The target is a bacterial hydrolase.

Target sequence: MDRKRVIYIDVDDTLIRTVGTTQIPMPASVDFVRRMHAAGHTLYCWSRGGGDYSRDVATSLGIADCFTGFLPKPDICLDDRGDKLLDYCDVILPSNAANH

Starting binder sequence: MSEREIFEIALESKIVIAELRKTSDPAIRRWLRKTLKEDVSILKEELRTNDLSDSLRKLVISVIRNA

This is the structural model for those sequences.
Amino acid sequence: MDRKRVIYIDVDDTLIRTVGTTQIPMPASVDFVRRMHAAGHTLYCWSRGGGDYSRDVATSLGIADCFTGFLPKPDICLDDRGDKLLDYCDVILPSNAANH
Amino acid sequence: MSEREIFEIALESKIVIAELRKTSDPAIRRWLRKTLKEDVSILKEELRTNDLSDSLRKLVISVIRNA
Repeated sequence: MDRKRVIYIDVDDTLIRTVGTTQIPMPASVDFVRRMHAAGHTLYCWSRGGGDYSRDVATSLGIADCFTGFLPKPDICLDDRGDKLLDYCDVILPSNAANH
Repeated sequence: MSEREIFEIALESKIVIAELRKTSDPAIRRWLRKTLKEDVSILKEELRTNDLSDSLRKLVISVIRNA
């Protein structure tokens, strides 16, 4: 895949997982972020927890510089595609991060 | 601190130790070592000051030894 893509990376259960009250990094996902950045893709980090939260986690993981921006996940999307607004988006589960 | 809370910290510590063995990423290792240091500090204090059940005491000692 030589085309430069725009990639959105989730935080919870993607970059980190929670055990009890402790957050634990997910190394395969962190490696995915580093590899996609090195390949020249444009990355955004987003979360239901908000953009500041997304930035804080990425900073602690040493990957904040890989991202162009840090965003909340949306509550409302005004989009002419309706519920099909992500139909053209490849969705990768974190368990498959090492395969891409 | 309750025995349930101590048990949860011990389990978290075991997971962190296992993750440290798997990763070479310096930032992830820094994160994990910080978490482990904080957890082990708590576990050492509880071992010294609380009358833990035999099974929990063995778990805590094992975690500290492997940290």

All structures and binding outcomes described here are computed predictions, not measurements.

## Glu19Asp

Problem: Glu19, in the binder's first helix, forms a salt bridge with target Arg17. What happens with the shorter aspartate?

Solution: The substitution is predicted to weaken binding, so the starting design remains the parent sequence. The variant cannot be placed reliably on the target. Aspartate keeps the charge but may lack the reach to pair with Arg17.

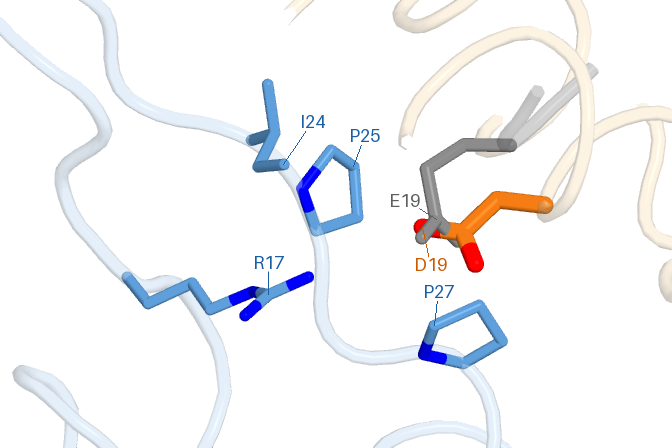
Glu19Asp near target Arg17 and Ile24, with the old side chain in gray, the new one in orange and target residues in blue. The close-ups each come from a single predicted structure, whose polar contacts are dashed; only those that persist from model to model count as bonds in the text.

## Ala27Tyr

Problem: Ala27, in the binder's second helix, rests against target Leu61. How does tyrosine fare here?

Solution: Predicted binding weakens sharply, and alanine stays. No dependable binding geometry emerges, but a plausible explanation is that the ring needs more room than this spot beside a target helix offers.

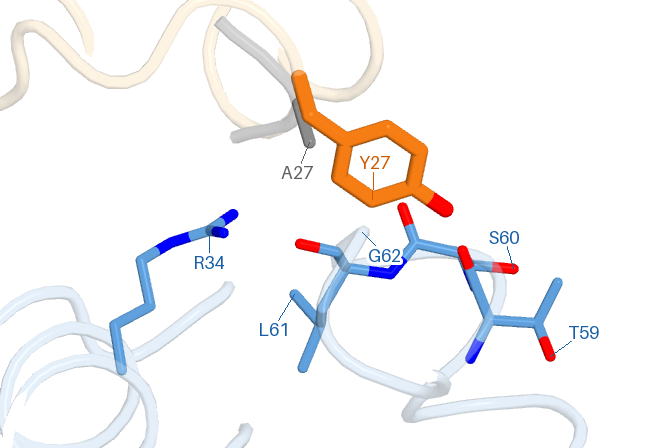
Ala27Tyr, overlaid on the parent's pose, with target Ser60, Leu61 and Gly62.

## Asp25Leu

Problem: Binder loop residue Asp25 makes a salt bridge with target Arg34. What follows from replacing it with leucine?

Solution: This variant is predicted to bind far more weakly and is set aside. Its position on the target is uncertain. Leucine cannot pair with arginine's positive charge, which probably costs the loop an anchor.

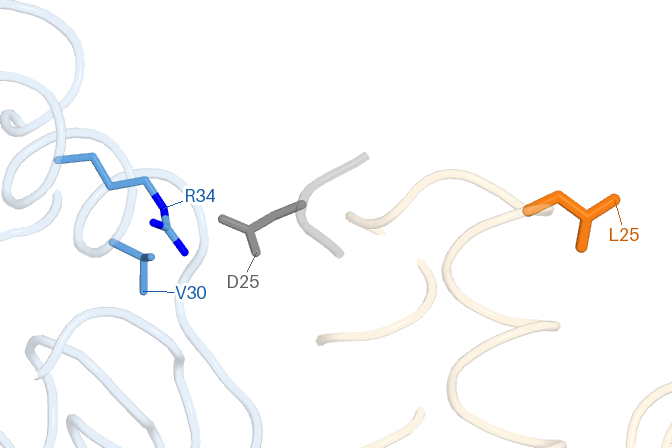
Asp25Leu, overlaid on the parent's pose, with target Val30 and Arg34.

## Ile15Glu

Problem: Ile15, in the binder's first helix, lies against target Ile24. What does glutamate do in its place?

Solution: Glutamate is predicted to weaken binding, and Ile15 is retained. The modelled complex is too uncertain to show contacts, though a charged group is likely a poor partner for the hydrocarbon side chain of Ile24.

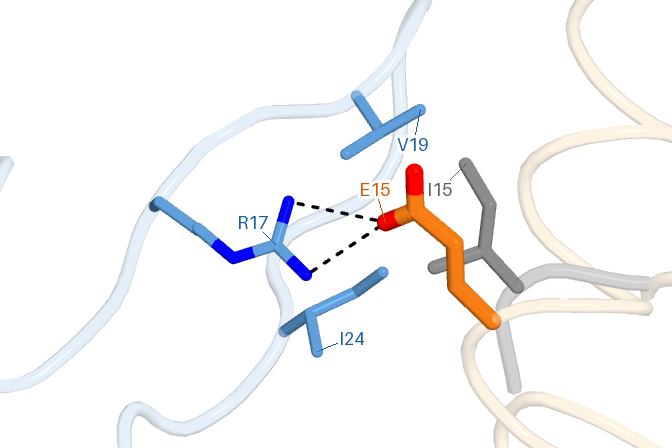
Ile15Glu beside target Arg17, Val19 and Ile24.

## Glu8Gln

Problem: Glu8, in the binder's first helix, has no consistent contact with the target. Does changing it to glutamine matter?

Solution: The substitution is predicted to strengthen binding and joins the parent sequence. Gln8 just grazes target Gly20, while binder Glu19 gains a contact with target Ile24. Removing the charge may let the helix settle more comfortably against the target.

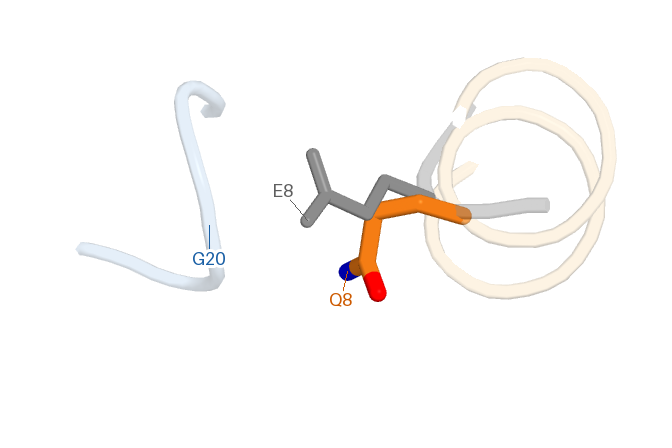
Glu8Gln near target Gly20.

## Asp39Asn

Problem: Asp39, in the binder's second helix, only brushes target Thr22. How does its neutral counterpart, asparagine, compare?

Solution: Predicted binding strengthens, and Asn39 is carried forward with Gln8. It forms a hydrogen bond with Thr22. Elsewhere, binder Glu12 gains a hydrogen bond to target Thr21, and binder Trp31 meets target Val57. An amide can donate as well as accept hydrogen bonds, which may suit the threonine better.

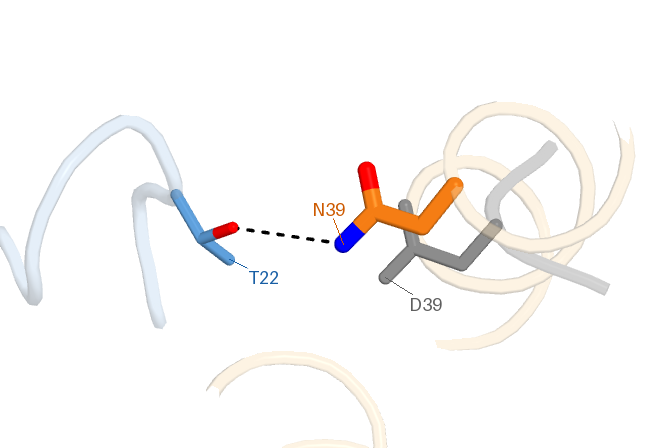
Asp39Asn beside target Thr22.

## Ile9Leu

Problem: Ile9, in the binder's first helix, makes no lasting contact with the target. What is the effect of its isomer, leucine?

Solution: Leucine is predicted to strengthen binding, so the parent sequence now holds Gln8, Leu9 and Asn39. Leu9 lightly touches target Thr21 and Thr22. Such faint contacts explain little, and leucine's greater preference for helices may contribute.

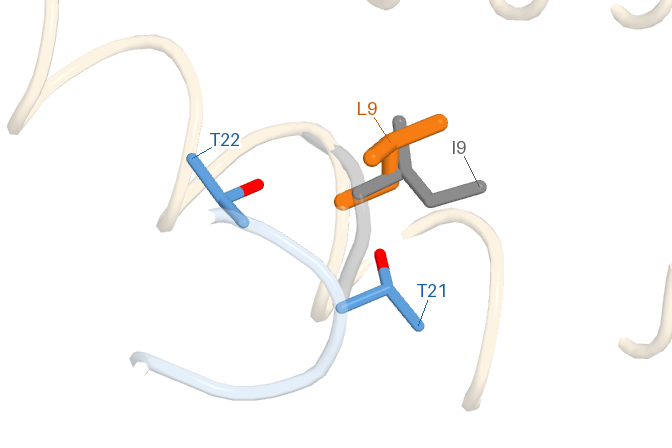
Ile9Leu near target Thr21 and Thr22.

## Glu19Leu

Problem: Binder Glu19 now both pairs with target Arg17 and leans on target Ile24. What if it becomes leucine?

Solution: Weaker binding is predicted, and glutamate stays. Leu19 contacts target Pro27 in place of the former partners. Together with the aspartate variant, this suggests that the position needs both negative charge and sufficient length.

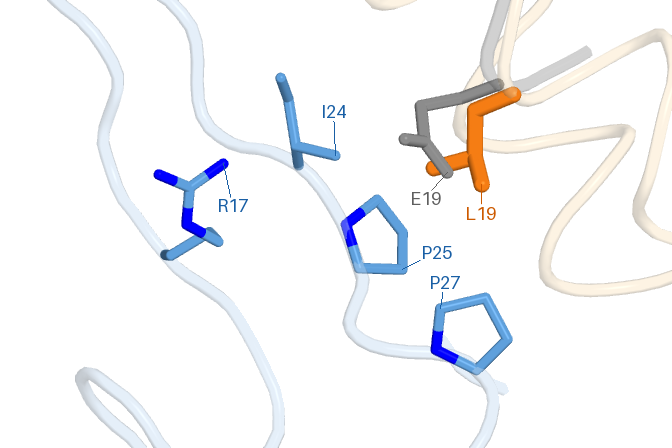
Glu19Leu with target Arg17, Ile24 and Pro27.

## Glu12Val

Problem: Glu12, in the binder's first helix, sits against target Val19, Gly20 and Thr22. It hydrogen bonds to Thr22 and to both the side chain and backbone of target Thr21. How does valine perform here?

Solution: Valine is predicted to weaken binding and is not kept. It still touches Val19 and Thr22, but the hydrogen bonds disappear, and binder Glu19 loses contact with target Ile24. These threonines probably favor a polar partner.

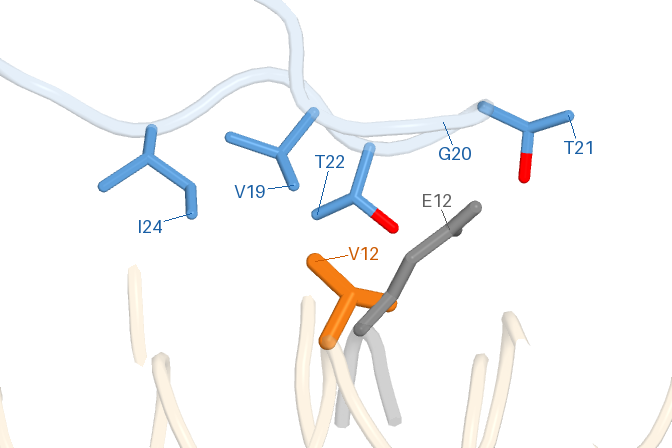
Glu12Val with target Val19, Gly20, Thr21 and Thr22.

## Glu12Ser

Problem: What if binder Glu12, with its hydrogen bonds to target Thr21 and Thr22, becomes serine instead?

Solution: Predicted binding is essentially unchanged, and the parent sequence keeps Glu12. Ser12 contacts target Val19 and Thr22 and preserves the hydrogen bond to Thr22. Binder Ile15 gains contact with Val19, while binder Glu19 loses target Ile24. The comparison with valine suggests that hydrogen bonding matters more here than charge, although the added Ile15 contact may also compensate.

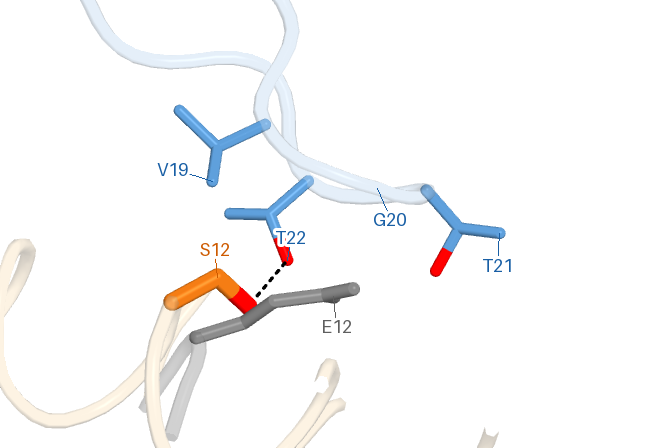
Glu12Ser with target Val19, Thr21 and Thr22.

## Asp25Leu in the current parent sequence

Problem: Binder Asp25 still pairs with target Arg34. How does leucine fare now that Gln8, Leu9 and Asn39 are present?

Solution: It is again predicted to weaken binding, though less severely, and Asp25 stays. Leu25 only skims target Pro27, Val30 and Asp31. These glancing contacts apparently cannot replace the salt bridge.

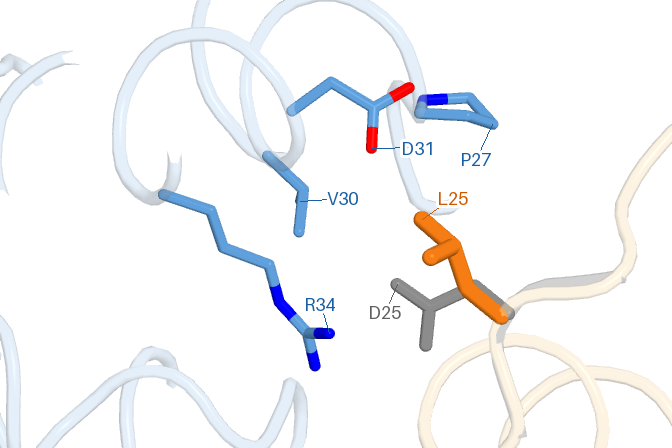
Asp25Leu with target Pro27, Val30, Asp31 and Arg34.

## Leu32Phe

Problem: Leu32, in the binder's second helix, rests on target Pro25. What does phenylalanine do there?

Solution: The substitution is predicted to weaken binding greatly and is dropped. Phe32 touches target Ile24 as well as Pro25, so the contacts alone do not explain the loss. The rigid ring may fit awkwardly between the binder and this strand.

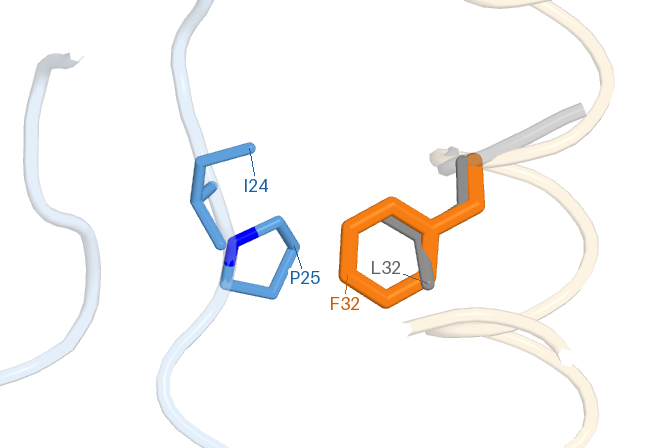
Leu32Phe beside target Ile24 and Pro25.

## Ile15Trp

Problem: Binder Ile15 makes a nonpolar contact with target Ile24. How does the larger tryptophan compare?

Solution: Much weaker binding is predicted, leaving the parent sequence as it is. The variant has no trustworthy placement on the target. Since glutamate also fares poorly, the site seems to call for a nonpolar side chain of moderate size.

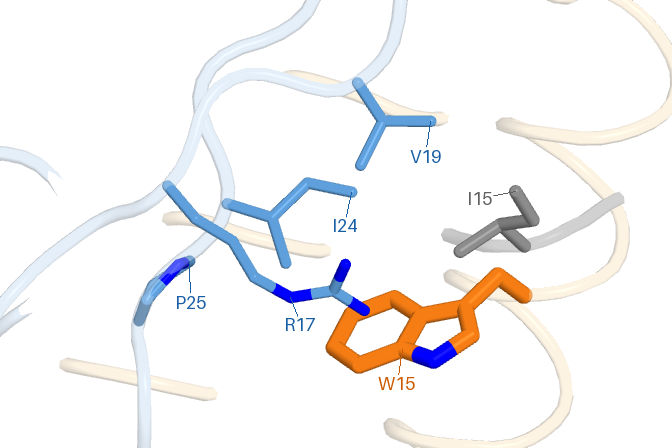
Ile15Trp with target Arg17, Val19, Ile24 and Pro25.

## Ala27Ile

Problem: Binder Ala27 meets target Leu61 with just a methyl group for a side chain. What happens with isoleucine?

Solution: Predicted binding weakens, so alanine remains. Ile27 reaches target Leu61 and Gly62, but binder Trp31 loses contact with target Val57. Extra bulk may nudge the helix away, consistent with the larger penalty for tyrosine.

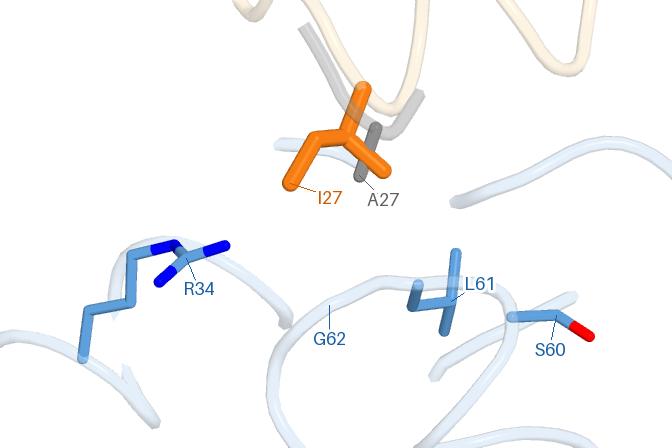
Ala27Ile near target Ser60, Leu61 and Gly62.

## Trp31Ile

Problem: Trp31, in the binder's second helix, contacts target Ile16, Pro25, Val57, Ser60 and Leu61, and hydrogen bonds to the backbone of target Gln23. What is the effect of isoleucine?

Solution: Isoleucine is predicted to weaken binding drastically, and Trp31 stays. No reliable arrangement of the complex emerges. The smaller side chain cannot donate that hydrogen bond and probably fails to fill the space between the target's strands and helix.

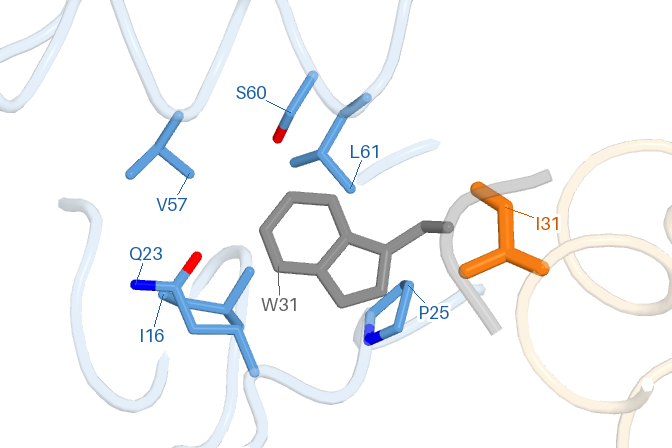
Trp31Ile among target Ile16, Gln23, Pro25, Val57 and Leu61.

## Leu9Thr

Problem: Binder Leu9 grazes target Thr21 and Thr22. How does a polar threonine fare beside them?

Solution: The variant is predicted to bind more weakly and is not adopted. Thr9 has no persistent target contact, and binder Glu12 loses a hydrogen bond to Thr21. Like the original isoleucine, threonine branches next to the backbone and may support the helix less well than leucine.

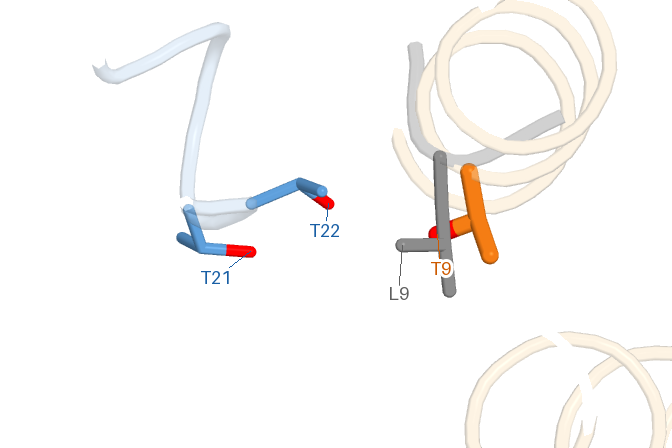
Leu9Thr near target Thr21 and Thr22.

## What the predictions favor

The best design combines Glu8Gln, Ile9Leu and Asp39Asn. Its complex is modelled with confidence, and it is predicted to bind far more strongly than the starting design.

Final binder sequence: MSEREIFQLALESKIVIAELRKTSDPAIRRWLRKTLKENVSILKEELRTNDLSDSLRKLVISVIRNA

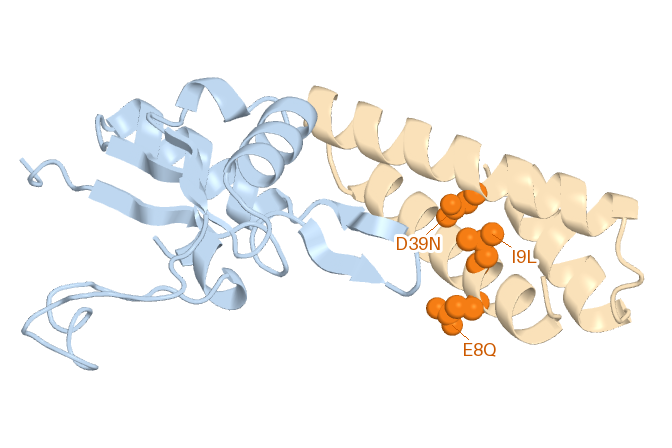
The whole final complex, with the target in pale blue, the binder in pale orange and side chains that differ from the start as orange spheres.

The predictions favor a nonpolar center built around binder Trp31, which spans the target's strands and a helix. Binder Ile15 and Leu32 supply medium-sized aliphatic side chains for target Ile24 and Pro25, while a small Ala27 suits target Leu61. Binder Val16 and Ile28 also make nonpolar contacts, though no variant tests them.

Around this center, the favored binder pairs Glu19 with target Arg17 and Asp25 with target Arg34. It offers target Thr22 hydrogen bonds from Asn39 and from glutamate or serine at position 12, and places neutral Gln8 and helix-friendly Leu9 at the edge.

The predictions argue against large rings at binder positions 15 and 32, added bulk at 27, a smaller aliphatic residue at 31 and branching near the backbone at 9. They also disfavor negative charge at 8, 15 or 39, a shorter acid at 19, and nonpolar replacements at 12, 19 or 25.